Side-chain replacements in a nanobody against an NTF2 domain-containing protein

The target was a eukaryotic NTF2 domain-containing protein, possibly one domain of a longer chain: MEEQIDLVGKAFADHYYHLFDNDRPALSSLYKPSSMLTFEGHKRQGVEDITAKLTSLPFDQCRHVINTIDSQPSFSGGIVVFISGSLQLPGEEHHLRFSQMFHLIPMLEGNFYVQNDIFRLNYG

The binder was a nanobody with this starting sequence: EVQLVESGGGLVKPGGSLRLSCAASGFTLSRGFNAWFRQAPGKEREFVSAIESDGTIKYVDSVKGRFTISRDNAKNSLYLQMNSLRAEDTAVYYCAAVVGFRTKGGLTLYWGQGTLVTVSS

Residues are numbered sequentially along each chain, not by an antibody scheme. Every structure and every effect on binding described here was computed, not measured.

The site centered on the target's N-terminal helix and a strand containing G110, N111 and F112. On the helix, binder F33 and V98 lay against L7 and A11, while binder E52 and S53 made polar contacts with K10 and D14. Framework residues F37, F47 and W111 covered target E3 and Q4. In CDR3, L107 and L109 hydrogen-bonded to the target strand, backbone to backbone, and R102 formed a salt bridge with target D23. The starting design served as the current lead until a variant displaced it.

The first variant carried T108->N, at a CDR3 threonine that rested on target G110 and N111. Predicted affinity stayed about the same, and the replacement was not kept. Asparagine only grazed N111, which suggested that the threonine's packing contributed little beside the backbone pairing on either side.

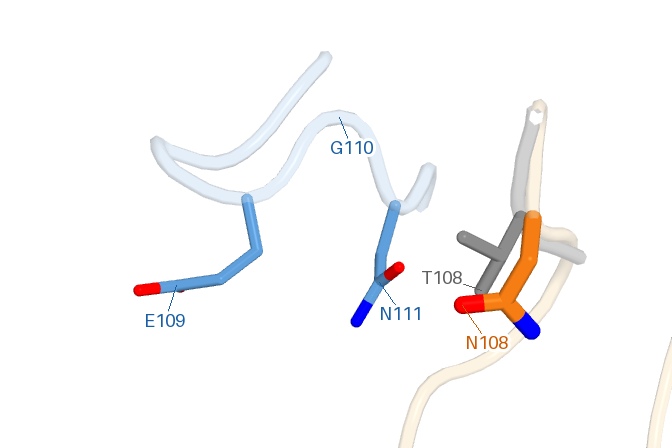
T108->N beside target E109, G110 and N111, with the old side chain gray, the new one orange and target residues blue, as in all the close-ups. Only one of the repeated predictions is pictured each time, with dashes for its possible hydrogen bonds; the description keeps to bonds found in a majority of the models.

In S53->R/V98->I, the CDR2 serine had hydrogen-bonded to target D14, and the CDR3 valine had touched target L7 and A11. This variant was predicted to bind better and became the current lead. R53 formed a salt bridge with D14, I98 added target V8 to its contacts, and binder A50 settled against L7. Either charge pairing or fuller hydrophobic packing could have explained the gain, and this variant alone could not separate them.

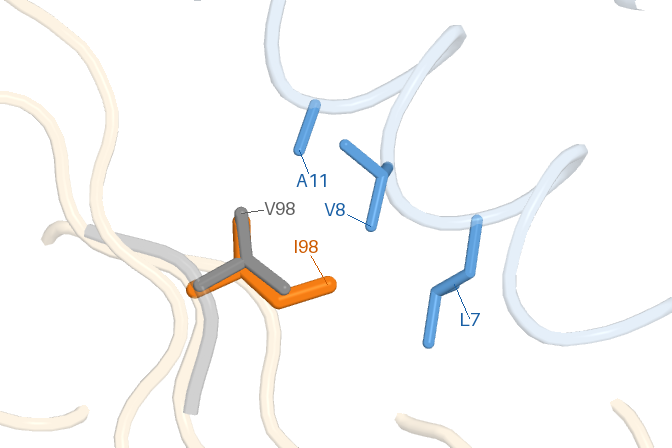
V98->I with target L7, V8 and A11.

Next came F33->K/E52->W. F33 in CDR1 had spread across target L7, K10, A11 and D14, and E52 in CDR2 had packed against K10 and formed a salt bridge with it. Predicted affinity fell sharply, and the pair was discarded. The binder could not be placed reliably, so no new contacts could be read. Plausibly, putting a charge on a nonpolar patch while removing the acidic partner of K10 undermined the center of the interface.

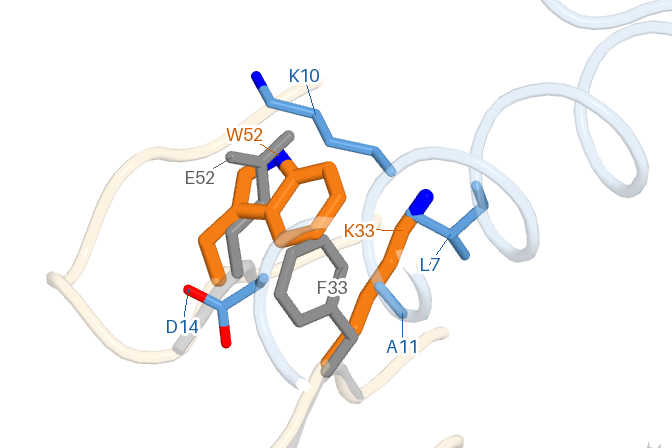
F33->K/E52->W laid onto the earlier design's pose, with target L7, K10, A11 and D14.

A35->L/G106->I enlarged two small residues. A35 in CDR1 had just reached target L7, and G106 in CDR3 had brushed target H15, S29, L30 and F112. The variant was predicted to bind worse and was set aside. L35 packed against target L7 and I106 against target N111, and other contacts appeared, but binder F33 lost target D14 and binder R102 lost its salt bridge to D23. The added bulk may have displaced neighbors from more useful interactions.

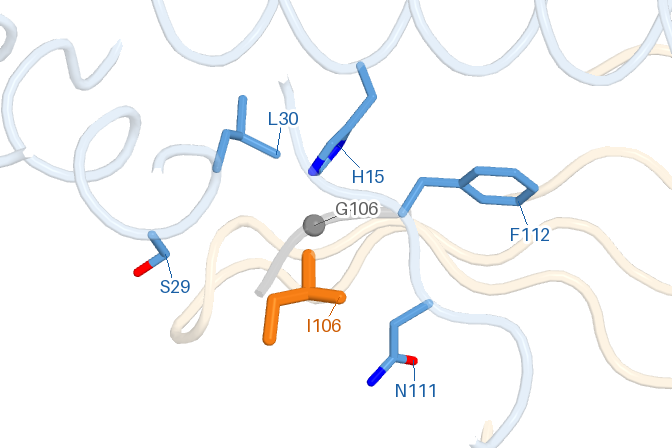
G106->I among target H15, S29, L30, N111 and F112.

The single replacement I98->V restored valine where isoleucine lay against target L7, V8 and A11. Predicted binding was essentially unchanged, and the current lead kept I98. Valine reached the same residues, while binder A50 left L7 and binder T108 gained a hydrogen bond to target N111. Since the extra methyl group was dispensable, the earlier gain probably came mostly from R53 and its pairing with target D14.

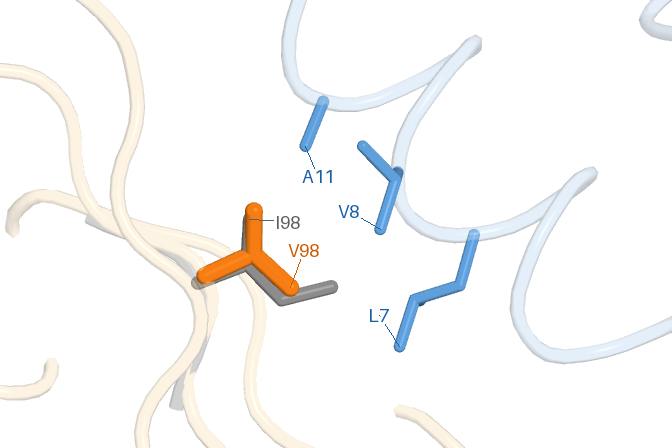
I98->V with target L7, V8 and A11.

G105->R replaced a CDR3 glycine that made a backbone hydrogen bond to target N111. It was predicted to boost binding and was carried forward. Arginine kept that bond and formed no salt bridge of its own, but new backbone hydrogen bonds linked binder F101 to target H15 and binder T103 to target S29. Glycine allows a backbone unusual freedom, so a residue with a side chain may have steadied the loop in a shape that suited the target.

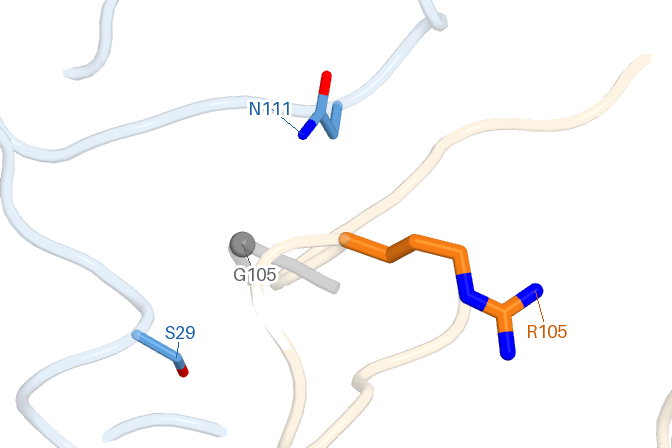
G105->R near target S29 and N111.

In E52->D/G106->E, binder E52 had been the salt-bridge partner of target K10, and G106 had lightly touched target H15 and L30. The result was a large fall in predicted affinity, and neither replacement was kept. The shorter D52 scarcely reached K10. E106 formed a salt bridge with target K32 and a hydrogen bond with N111, but contacts shifted along CDR3: F101 lost its bond to target H15, and R102 lost its links to target D23 and S29. The new interactions apparently could not make up for those disturbed, though the cost could not be divided between the replacements.

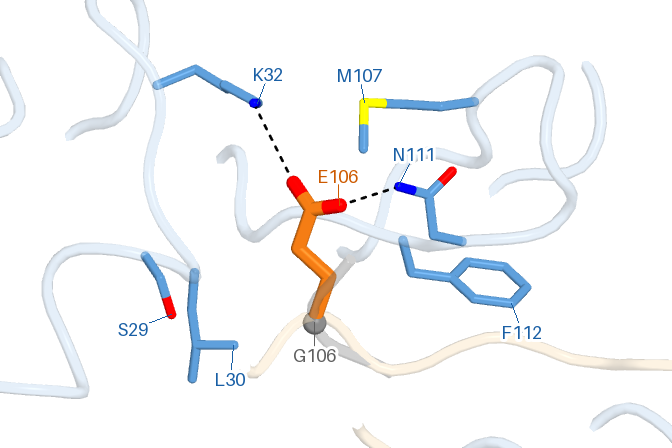
G106->E with target S29, L30, K32, M107, N111 and F112.

F101->W/R105->K altered CDR3 residues that made backbone hydrogen bonds to target H15 and N111, respectively. The variant was predicted to bind about as well as the current lead, which stayed in place. Both bonds survived, and binder R102 added packing against target L19 and D23. Contacts made through the backbone would be expected to tolerate such exchanges between similar side chains.

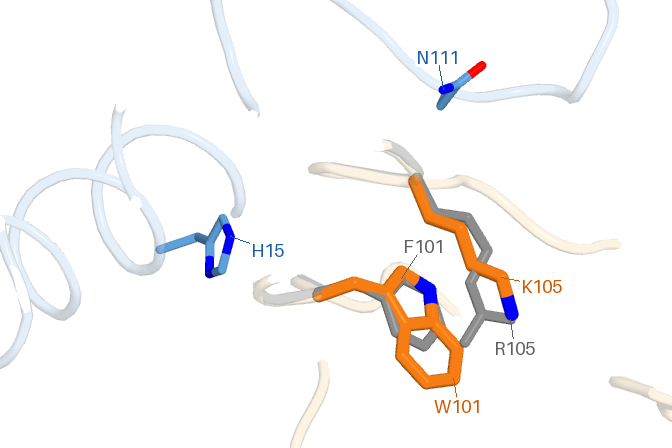
F101->W/R105->K with target H15 and N111.

R53->Y/K58->H/K104->Y/R105->N changed two binder loops together. R53 had paired with target D14, K58 had sat near the like charge of target K10, and K104 and R105 had made backbone hydrogen bonds to target N111. This variant was predicted to bind far worse and was dropped. No dependable arrangement of the complex emerged. Loss of the D14 salt bridge was a plausible contributor, but no single replacement could be blamed.

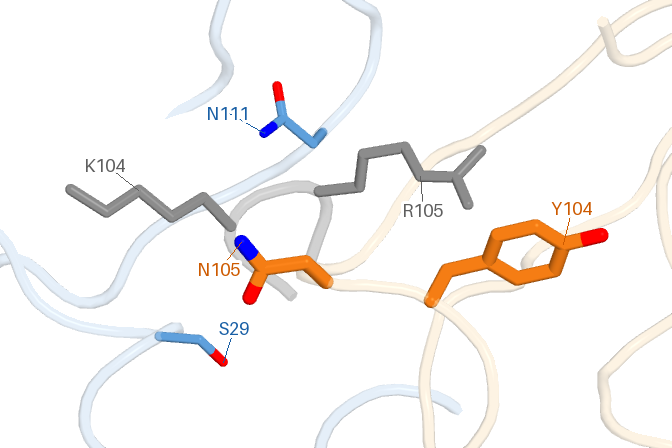
K104->Y/R105->N laid onto the earlier design's pose, near target S29 and N111.

I98->V/R102->P/K104->R/L107->I lay wholly within CDR3. I98 had covered target L7, V8 and A11, R102 had bonded to target D23 and S29, and K104 to target N111. L107 had rested on target A11 and F12 while pairing with the F112 backbone. Predicted affinity fell, and the current lead was retained. V98 and I107 preserved the old contacts and R104 found a salt bridge with target E109, but P102 made no lasting contact, and the backbone bonds from binder F101 and T103 disappeared. Proline, which lacks both the charge and the backbone NH of arginine, was a likely cause, although it was not tested alone.

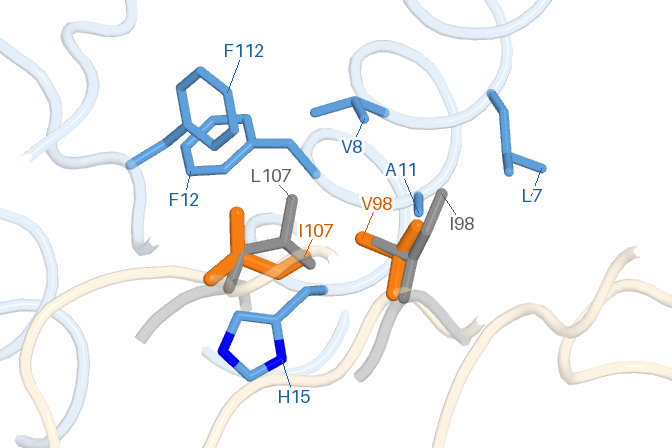
I98->V/L107->I with target L7, V8, A11, F12, H15 and F112.

I57->T changed a CDR2 residue with no persistent contact with the target. Predicted binding hardly moved, and isoleucine stayed. Threonine made no lasting contact either, as expected for a position outside the interface.

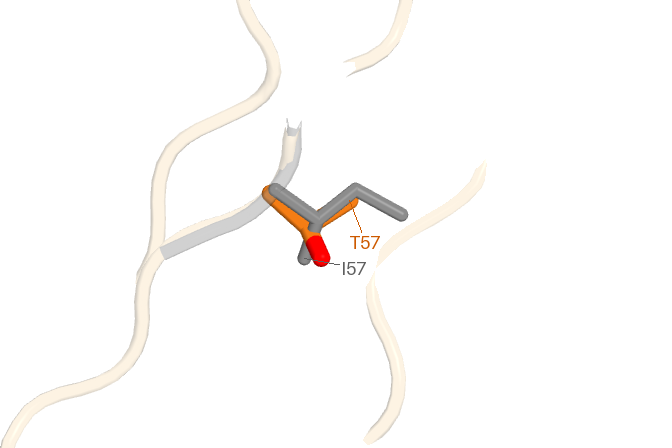
I57->T, with no target residue near enough to draw.

T28->K placed a positive charge in CDR1, where threonine had not engaged the target. Predicted affinity held level, and the variant was not adopted. The lysine also stayed clear, presumably too distant for its charge to matter much.

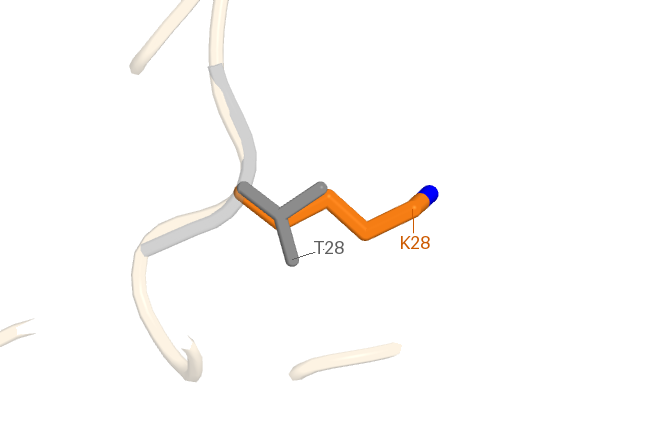
T28->K, with no target residue within drawing range.

K58->N removed the CDR2 lysine that lay close to target K10. The predicted effect on binding was negligible, so K58 remained. Asparagine ended the meeting of like charges but formed no steady contact. Any repulsion had probably been weak, as it often is between flexible lysines in water.

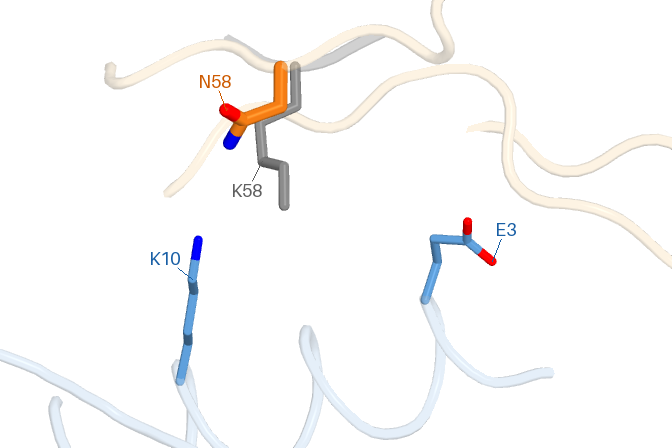
K58->N near target E3 and K10.

D54->K reversed the charge of a CDR2 residue that had no regular partner on the target. It was predicted neither to boost nor to diminish binding, and the current lead stood. K54 came just within reach of target D14, apparently too loosely to add much where binder R53 already supplied a positive charge.

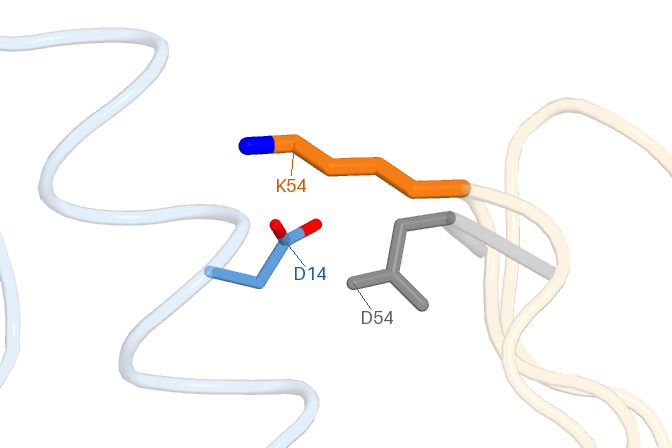
D54->K beside target D14.

I98->V was then tried in the presence of R105, again at the contact with target L7, V8 and A11. Predicted affinity was about the same, and I98 was retained. Valine held L7 and A11 but not V8, and binder A50 left L7, while binder F37 and L109 gained packing on target E3 and Q4. Either branched hydrophobic residue seemed adequate here.

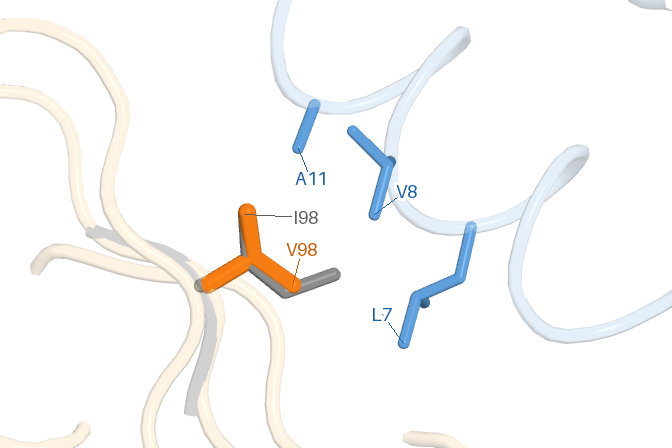
I98->V against target L7, V8 and A11.

In T28->K/G32->S/D54->K/T103->D, only T103 had made a steady contact, a backbone hydrogen bond to target S29. Predicted affinity rose, and all four replacements entered the current lead. K28 and S32 stayed off the target, K54 and D103 only skimmed target D14 and S29, and binder R102 added packing against target D23. These contacts did not readily explain the gain. Because T28->K and D54->K had each been neutral alone, it may have come from G32->S, T103->D or the combination.

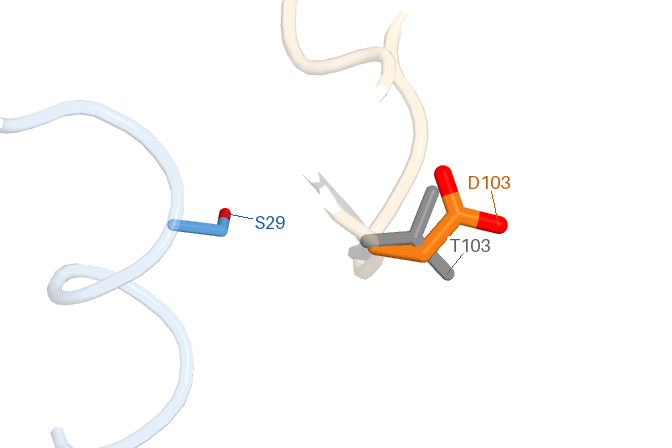
T103->D beside target S29.

I98->H/F101->Q/D103->E/R105->T followed in CDR3. I98 had packed against target L7, V8 and A11, F101 had made its backbone bond to target H15, and D103 and R105 now only grazed target S29 and N111. The set was predicted to diminish binding greatly and was rejected. The complex could not be modelled with confidence. A polar histidine ring may have fitted poorly where valine and isoleucine both served, but the other replacements could also have contributed.

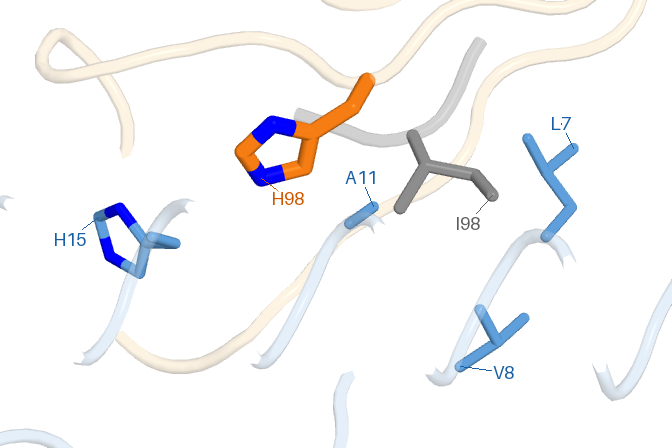
I98->H laid onto the earlier design's pose, with target L7, V8, A11 and H15.

I57->T/I98->V/D103->T/R105->G combined a replacement away from the interface with three reversions. I98 had lain on target L7, V8 and A11, with D103 and R105 at the edge of target S29 and N111. The variant was predicted to bind worse and was not kept. V98 maintained the packing, T103 had no steady contact and G105 brushed S29, while binder A50 lost L7 and binder F101 lost its bond to target H15. I57->T and I98->V had been neutral alone, which pointed toward positions 103 and 105 and fitted the idea that glycine at 105 loosened the loop.

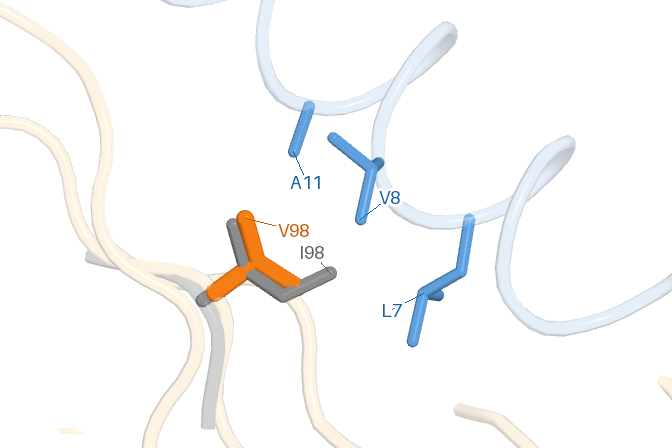
I98->V alongside target L7, V8 and A11.

The best design overall carried T28->K/G32->S/S53->R/D54->K/V98->I/T103->D/G105->R. It was predicted to bind far better than the starting nanobody, with a confidently modelled interface.

Its sequence was: EVQLVESGGGLVKPGGSLRLSCAASGFKLSRSFNAWFRQAPGKEREFVSAIERKGTIKYVDSVKGRFTISRDNAKNSLYLQMNSLRAEDTAVYYCAAIVGFRDKRGLTLYWGQGTLVTVSS

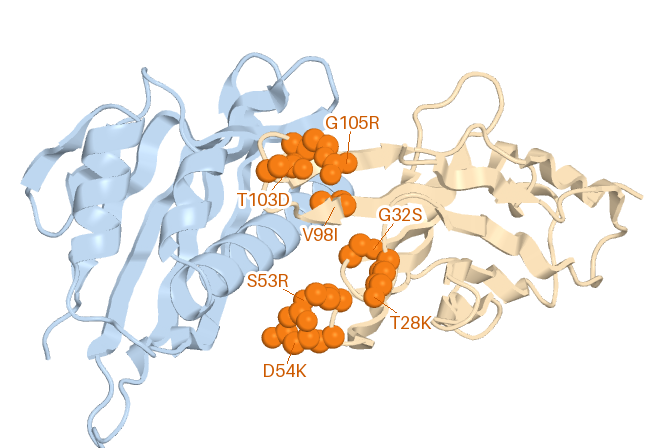
The whole final complex, with the target pale blue, the binder pale orange and the side chains that differ from the start as orange spheres.

The predictions favored a binder that covered target L7, V8, A11 and F12 with nonpolar side chains: phenylalanine at 33, isoleucine or valine at 98, and leucine at 107. Around that patch they favored complementary charges, with binder E52 facing target K10, R53 facing D14 and R102 facing D23. The backbone of binder L107 and L109 paired with the target strand, and position 105 did better with arginine than glycine, with lysine apparently serving as well. S32 and D103 belonged to a favorable set without being tested singly, while the individual replacements at binder positions 28, 54, 57, 58 and 108 mattered little.

The predictions disfavored variants that put polar or charged residues at binder positions 33 or 98, shortened or removed the acid at 52, gave up arginine at 53 or 102, or placed a large side chain at G106. Each of these warnings came from replacements made in combination, but together they suggested that a new contact was seldom worth disturbing the existing salt bridges or the backbone hydrogen bonds of CDR3.